Minibinder variants against a Brassica DUF4283 domain-containing protein

A phenylalanine on a helix, flanked by a lysine and an arginine, marks this site on the target, a DUF4283 domain-containing protein from Brassica.

Target sequence: MLGEWTPETARSPHGLSAMPLWVDLMNVPGYLYSKKGLSFLSRTSGKFIKLHPNTEHCVRMDVSRVLVEVDLTKPLPNKISFKGRGGADVMVSISYP

The starting binder, a helical miniprotein of 85 residues: PSAKEKIIAIIRKALEDPKKRKEIKEIVKEAEGMEPYEAIFDIGETALDDEPNAEELIQRFLNLLGELSDKEAEEVLAEIKKLVQ

Folding the sequences together gives this model.
């Protein structure tokens, strides 16, 4: 059946505009270096799917890798800012390999 | 109110929901070996994850958590343990 364009069809999240991508998070504070913490940080980019095995299994790196369902029709963020321990500004960098 | 009091208020409100109470109680059990900041973040994320604007609310919670001293984090976690009893 040929797809008919309608407002509902144009707004469907099931199109080719959303796809899983690996996302790299850098400078993640230790208390956020967990599944819940990395999942939360990755939600800036999209819907969390899973941690990369190297991140999950303690390959000590400066980089955490997370699989995220990303909406490619929107600008992709490259950082997340918040107040860390002691009120210090923290910036987590986001890279799309 | 202080960051400690604000955090406790957020969790107290979330505990009115029996589903969230059960989930937070499980996190508290698992927190016996966790660093307090990590445990409190996990509890707060659980409390706020199903809310409208969850991303904004969790970010504000994270900012509040950052304002806590190590001692205050321990005190907050202890209070949460009492609340889920």
């Amino acid at each position: 059946m040929l797809g008919e364009w309608t407002p509902e069809t144009a707004r469907s999240p099931h199109g080719l505009s959303a796809m899983p991508l690996w996302v790299d998070l850098m400078n993640v504070p230790g208390y956020l270096y967990s599944k819940k913490g990395l999942s939360f940080l990755s939600r800036t980019s999209g819907k969390f799917i899973k941690l990369h095995p190297n991140t999950e299994h303690c390959v000590r790196m400066d980089v955490s890798r997370v699989l995220v369902e990303v909406d490619l029709t929107k600008p992709l963020p490259n950082k997340i800012s918040f107040k860390g321990r002691g009120g210090a500004d923290v910036m987590v960098s986001i890279s799309y390999p | 109110p202080s960051a400690k009091e604000k955090i406790i208020a957020i969790i107290r409100k979330a505990l009115e929901d029996p589903k969230k109470r059960k989930e937070i109680k499980e996190i508290v059990k698992e927190a016996e070996g966790m660093e307090p900041y990590e445990a409190i973040f996990d509890i707060g994320e659980t409390a706020l994850d199903d809310e409208p604007n969850a991303e904004e609310l969790i970010q504000r919670f994270l900012n509040l958590l950052g304002e806590l001293s190590d001692k205050e984090a321990e005190e907050v976690l202890a209070e949460i343990k009492k609340l889920v009893q």

All structures here are predicted, and every judgment of binding is computed from them rather than measured. Each trial edits the current lead, initially the starting binder, and is compared with it.

Problem 1. What do p.Leu62Gln and p.Asn63Ile do in binder helix 4?

Solution. The predicted effect is strongly negative. Leu62 rests against target Leu32 and Phe82, while Asn63 hydrogen-bonds to the backbone of target Lys83. The variant cannot be placed reliably. Losing either the hydrophobic contact or the hydrogen bond could be responsible.

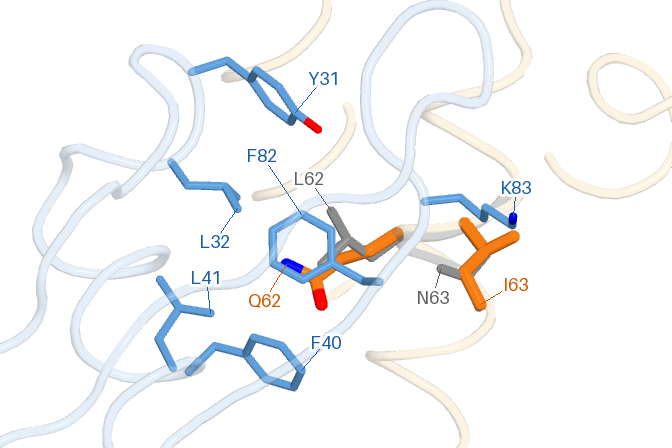
Edits p.Leu62Gln and p.Asn63Ile are overlaid on the earlier pose, with old side chains gray, new ones orange and target residues, including Leu32, Phe82 and Lys83, blue. Dashes in these pictures mark polar contacts in a single prediction; the text follows the consensus of the predictions, so the two can differ.

Problem 2. How does p.Gly66Asn, further along helix 4, fare?

Solution. The modelled interaction gets weaker. Gly66 makes backbone hydrogen bonds with target Gly86 and Gly87. The variant's binding position is uncertain, but so close an approach probably leaves little room for a side chain.

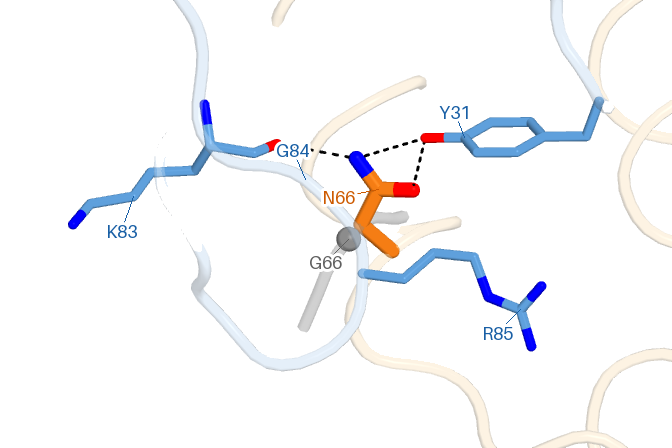
Edit p.Gly66Asn is shown with target Tyr31, Gly84 and Arg85.

Problem 3. What follows from p.Glu35Arg in a binder loop?

Solution. It is computed to be highly unfavorable. Glu35 forms a salt bridge with target Arg85, and no dependable complex emerges with arginine. Reversing the charge likely turns attraction into repulsion.

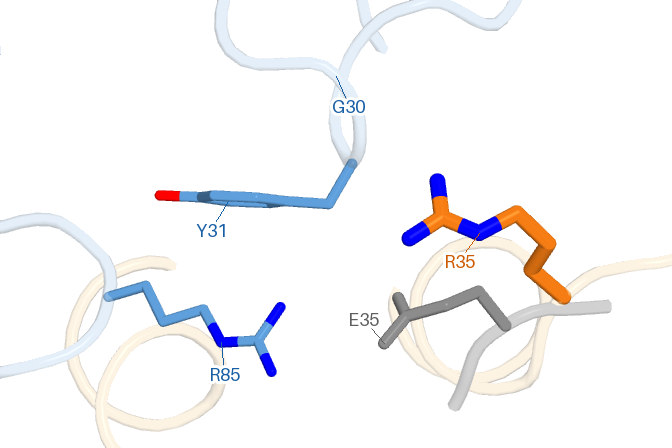
Edit p.Glu35Arg appears with target Tyr31 and Arg85.

Problem 4. What happens with p.Ile58Trp and p.Gly66His in helix 4?

Solution. The modelled interaction gets much weaker. Ile58 touches target Phe40, and Gly66 meets the target backbone. Added bulk at either position might cause crowding, though the variant's placement is too uncertain to tell.

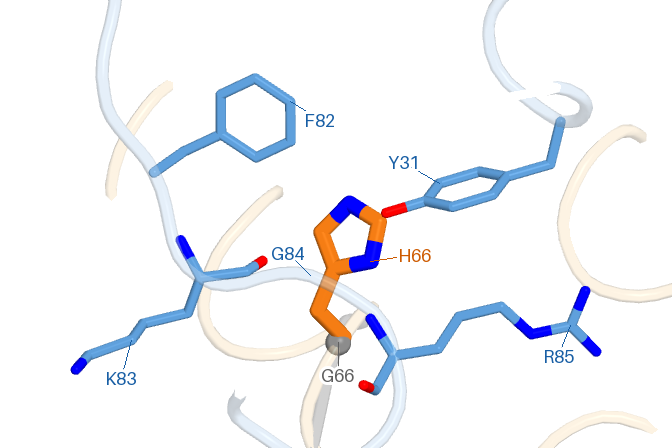
Edit p.Gly66His is overlaid on the earlier pose beside target Tyr31, Gly84 and Arg85.

Problem 5. What is the effect of p.Glu45Tyr in helix 3?

Solution. The predicted effect is positive, and this becomes the current lead. Glu45 forms salt bridges with target Lys36 and Arg43. Tyrosine instead lies against target Lys36 and Phe40 and hydrogen-bonds to Arg43, which also gains a salt bridge with binder Glu55. The ring plausibly covers nonpolar surface while keeping a polar tip.

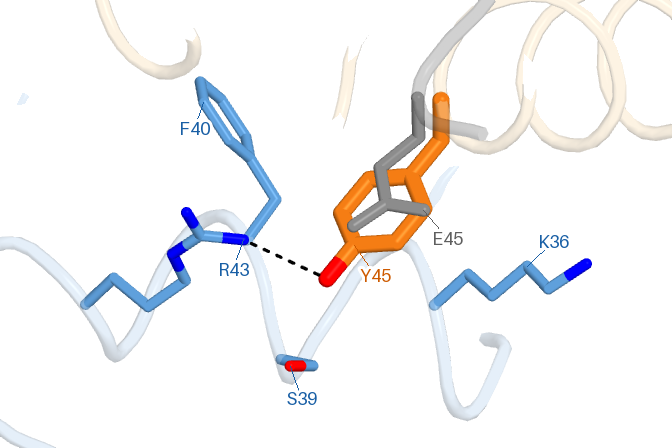
Edit p.Glu45Tyr is shown with target Lys36, Phe40 and Arg43.

Problem 6. How do p.Glu38Gln in helix 3 and p.Glu55Ile in helix 4 fare?

Solution. The pair is computed to be favorable and is carried forward. Gln38 keeps glutamate's contact with target Tyr31, adding contact with Ser34 and a hydrogen bond to the Tyr33 backbone, which an amide can donate. Ile55 still touches target Arg43, without the salt bridge. Neither edit can be credited alone.

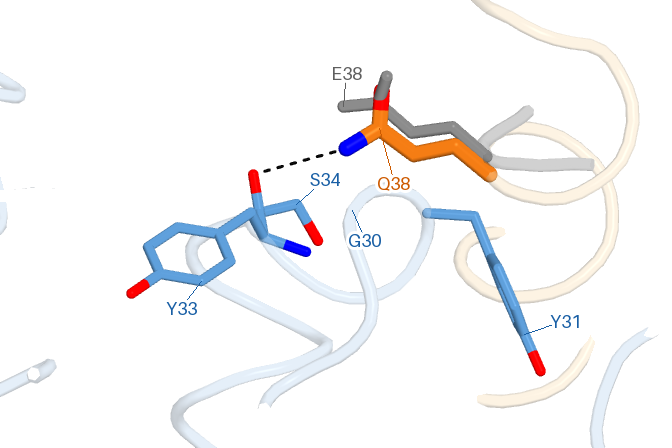
Edit p.Glu38Gln appears with target Tyr31, Tyr33 and Ser34.

Problem 7. What do two tyrosines, p.Glu35Tyr and p.Gly66Tyr, do?

Solution. The predicted effect is strongly negative. Position 35 trades its salt bridge with target Arg85 for contact with Tyr31. Tyr66 hydrogen-bonds to target Tyr31 and lies along Phe82 through Arg85, replacing glycine's backbone bonds. Binder Gln59 and Asn63 also lose their bonds to that strand, suggesting that the ring displaces it.

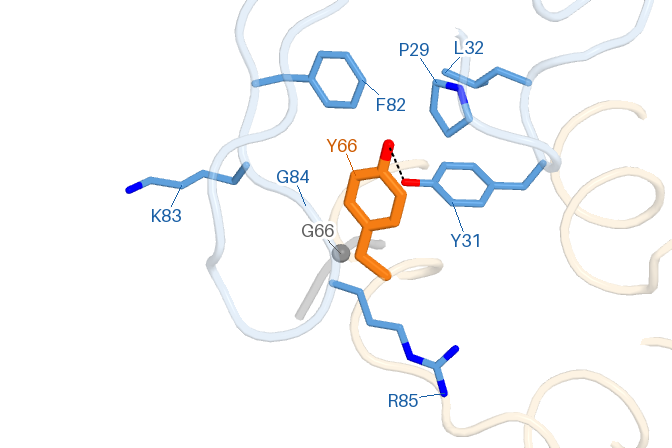
Edit p.Gly66Tyr is shown with target Tyr31 and Phe82 through Arg85.

Problem 8. What about p.Asp42Glu in helix 3 with p.Ile55Lys?

Solution. The modelled interaction gets weaker. Glu42 keeps aspartate's contacts with target Ser34 and Lys36 and adds a salt bridge to the latter, but binder Gln38 loses its bond to target Tyr33. Unlike isoleucine, Lys55 only grazes target Arg43, perhaps through charge repulsion. Either edit may be at fault.

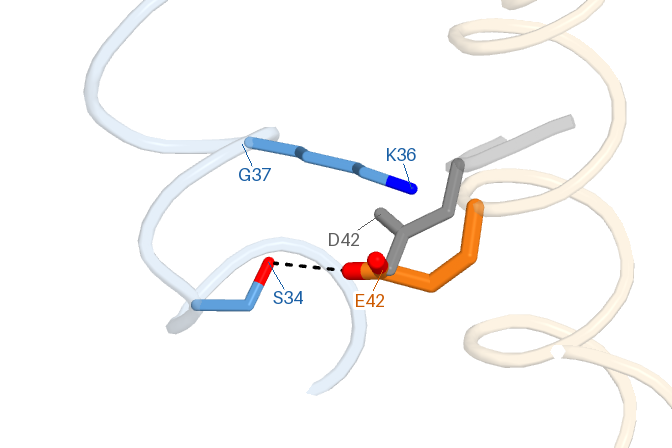
Edit p.Asp42Glu appears with target Ser34 and Lys36.

Problem 9. What results from p.Ile27Ala in helix 2 with p.Gln59Ile in helix 4?

Solution. The modelled interaction gets stronger, and both edits join the current lead. Position 27 hardly reaches target Lys36 before or after. Position 59 exchanges a hydrogen bond to the target Ser81 backbone for packing against Phe40. The binder's Asp49 backbone gains a bond to target Arg43, while Gly66 loses one to target Gly86. Covering Phe40 may explain the gain, but neither edit is tested alone.

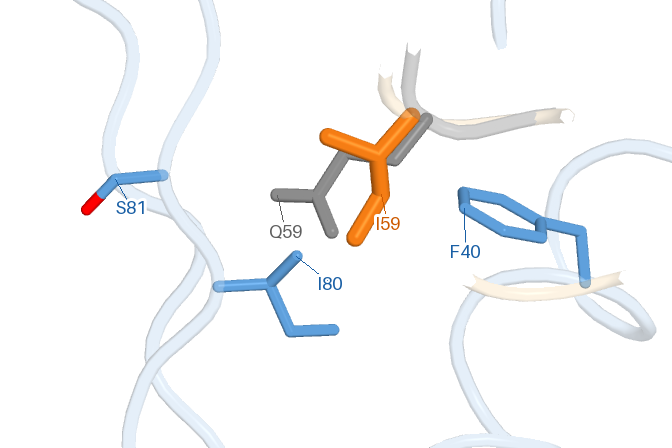
Edit p.Gln59Ile is shown with target Phe40, Ile80 and Ser81.

Problem 10. How do p.Asp42Ser and p.Asn63Ile fare together?

Solution. They are computed to be highly unfavorable. Ser42 hydrogen-bonds to target Lys36 but lacks aspartate's bond to Ser34. Ile63 only brushes target Phe82 and Lys83, and its side chain cannot replace asparagine's hydrogen bond. Both losses may contribute.

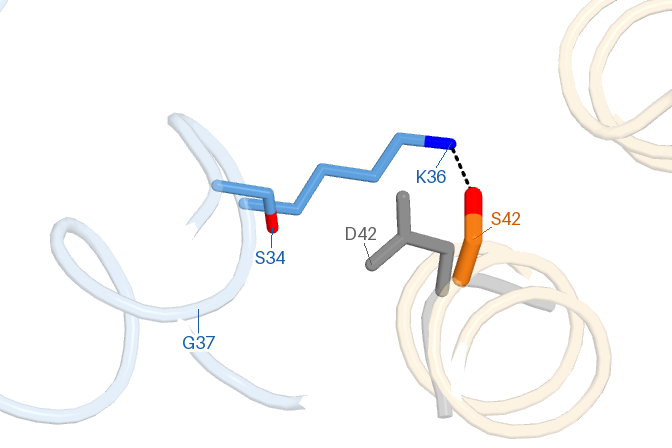
Edit p.Asp42Ser appears with target Ser34, Lys36 and Gly37.

Problem 11. What does p.Phe41Gln in helix 3 do alongside p.Gly66Gln?

Solution. The predicted effect is strongly negative. Phe41 covers target Leu32, Gly37 and Phe40, and Gly66 bonds to target Gly87. The variant has no reliable bound arrangement, possibly from lost hydrophobic packing, crowding at position 66, or both.

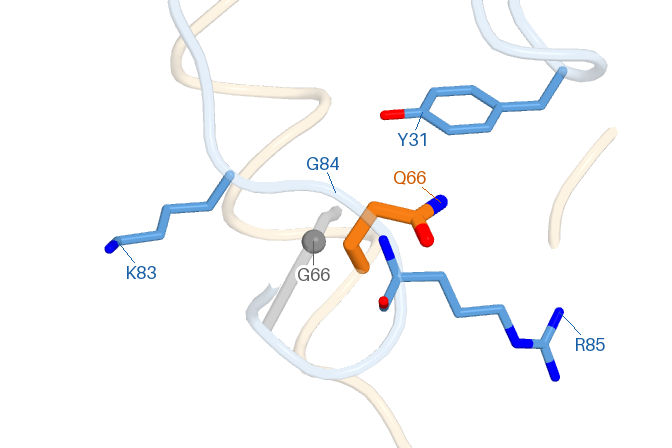
Edit p.Gly66Gln is shown with target Tyr31, Gly84 and Arg85.

Problem 12. What comes of p.Ile55Phe with p.Asn63Ile?

Solution. The pair is computed to be unfavorable. Phe55 keeps isoleucine's contacts with target Phe40 and Arg43 and adds Thr44. Ile63 loses the bond to target Lys83 and finds no lasting partner, while binder Asp49, Leu62 and Gly66 also lose contacts. Every variant with Ile63 does worse, which suggests a role for asparagine without isolating it.

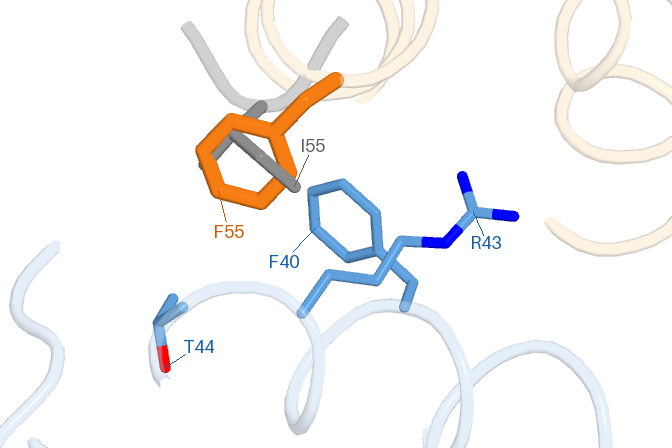
Edit p.Ile55Phe appears with target Phe40, Arg43 and Thr44.

Problem 13. What does p.Leu62Phe do alone?

Solution. The modelled interaction gets much weaker. Leu62 sits among target Leu32, Phe40 and Phe82. Phenylalanine adds target Tyr31 and Gly84 but leaves Phe40, and binder Asp49 loses its bond to target Arg43. The larger ring may shift how the helices sit.

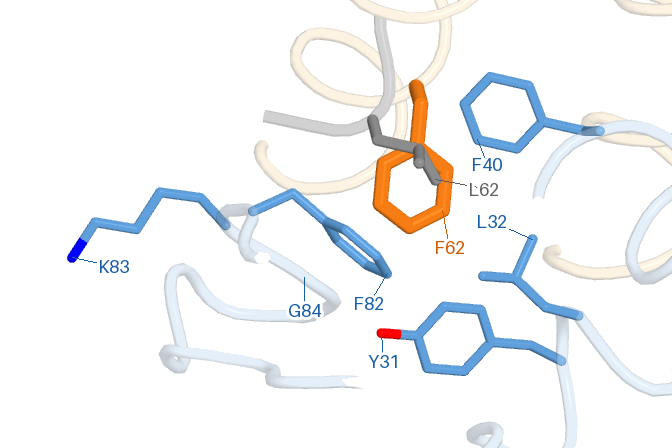
Edit p.Leu62Phe is shown with target Tyr31, Leu32, Phe40 and Phe82.

Problem 14. How does p.Leu62Trp fare?

Solution. Its predicted effect is strongly negative. Leucine's hydrophobic contacts give way to a complex that cannot be modelled with confidence. Tryptophan is probably too large for the space.

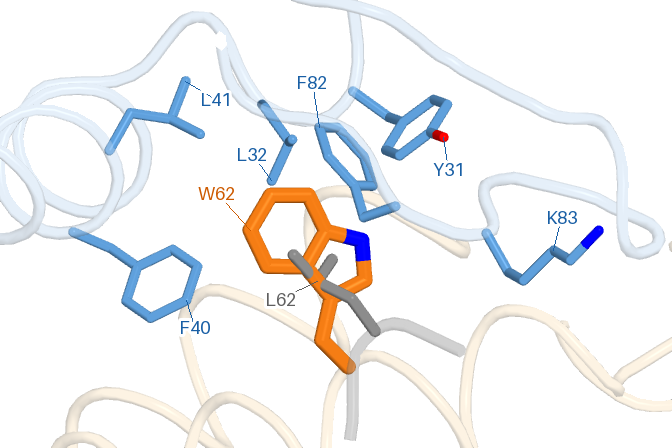
Edit p.Leu62Trp appears with target Leu32, Phe40 and Phe82.

Problem 15. What follows from p.Asp49Lys in helix 3?

Solution. The predicted effect is about neutral, and the current lead stays. Both residues bond to target Arg43 through their backbone, which may explain why the charge matters little.

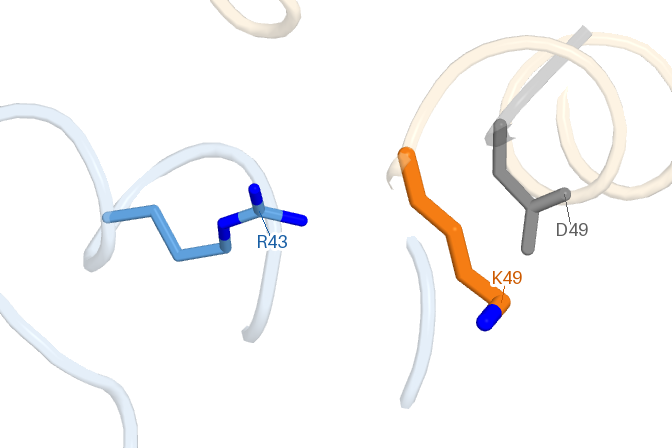
Edit p.Asp49Lys is shown with target Arg43.

Problem 16. What is the effect of p.Leu62Val?

Solution. The modelled interaction is essentially unchanged, so leucine stays. Valine retains target Phe40 and Phe82 but loses Leu32, while binder Phe41 gains contact with target Lys36. A smaller aliphatic side chain seems sufficient.

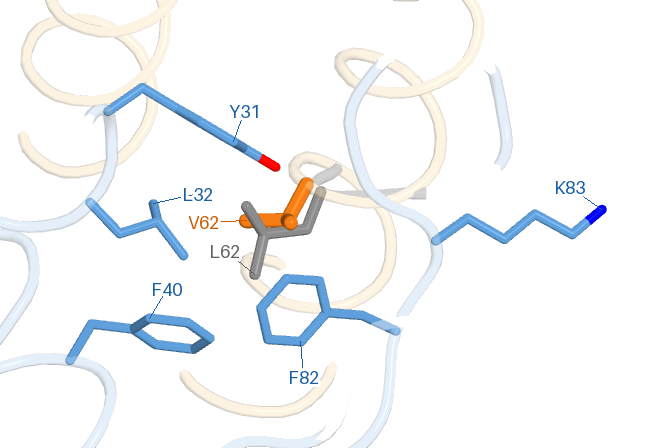
Edit p.Leu62Val appears with target Leu32, Phe40 and Phe82.

Problem 17. What happens with p.Gln38Leu in helix 3?

Solution. It is computed to be highly unfavorable. Both residues touch target Tyr31. Elsewhere, binder Tyr45 loses a hydrogen bond to target Ser39, and Gly66 regains one to target Gly86. These contacts do not explain so large a drop.

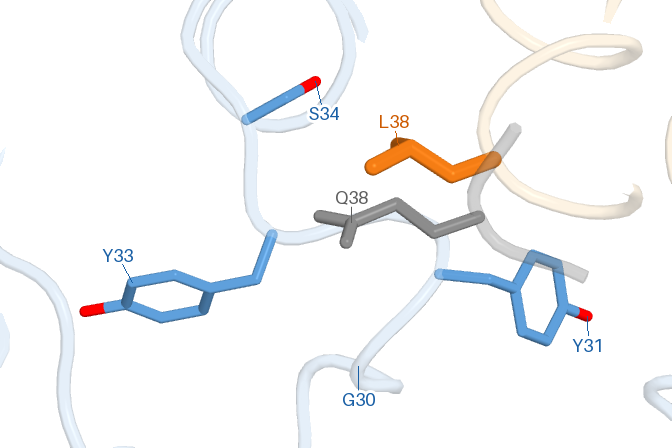
Edit p.Gln38Leu is shown with target Tyr31, Tyr33 and Ser34.

The best design comes from trial 9 and carries p.Ile27Ala, p.Glu38Gln, p.Glu45Tyr, p.Glu55Ile and p.Gln59Ile. Its interface is confidently modelled, and its predicted interaction is much stronger than the starting binder's.

Final sequence: PSAKEKIIAIIRKALEDPKKRKEIKEAVKEAEGMEPYQAIFDIGYTALDDEPNAIELIIRFLNLLGELSDKEAEEVLAEIKKLVQ

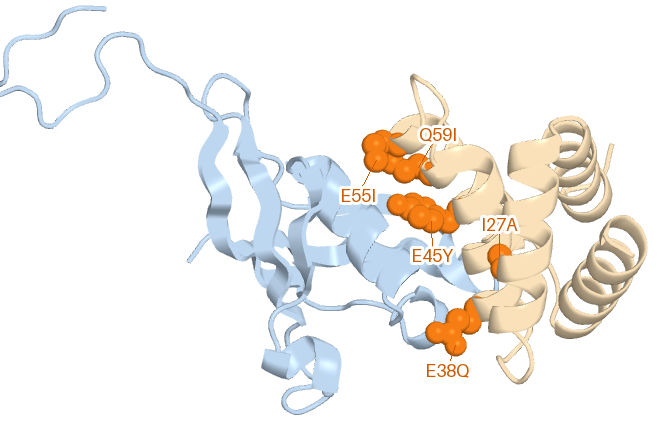
The final complex has the target in pale blue, the binder in pale orange and side chains that differ from the start as orange spheres.

The predictions favor a binder that covers target Leu32, Phe40 and Phe82 with hydrophobic side chains from helices 3 and 4: Phe41, isoleucines at 55, 58 and 59, and leucine or valine at 62. Tyrosine at 45 extends that cover while hydrogen-bonding to target Ser39 and Arg43.

Around this core they favor polar partners: binder Glu35 and Asp70 for target Arg85, Gln38 beside target Tyr31, Asp42 for target Ser34, and Asn63 for the target Lys83 backbone, although several are never tested alone. Glycine is preferred at 66, against the target strand. The predictions argue against a side chain there, aromatic bulk at 62, arginine at 35 and leucine at 38.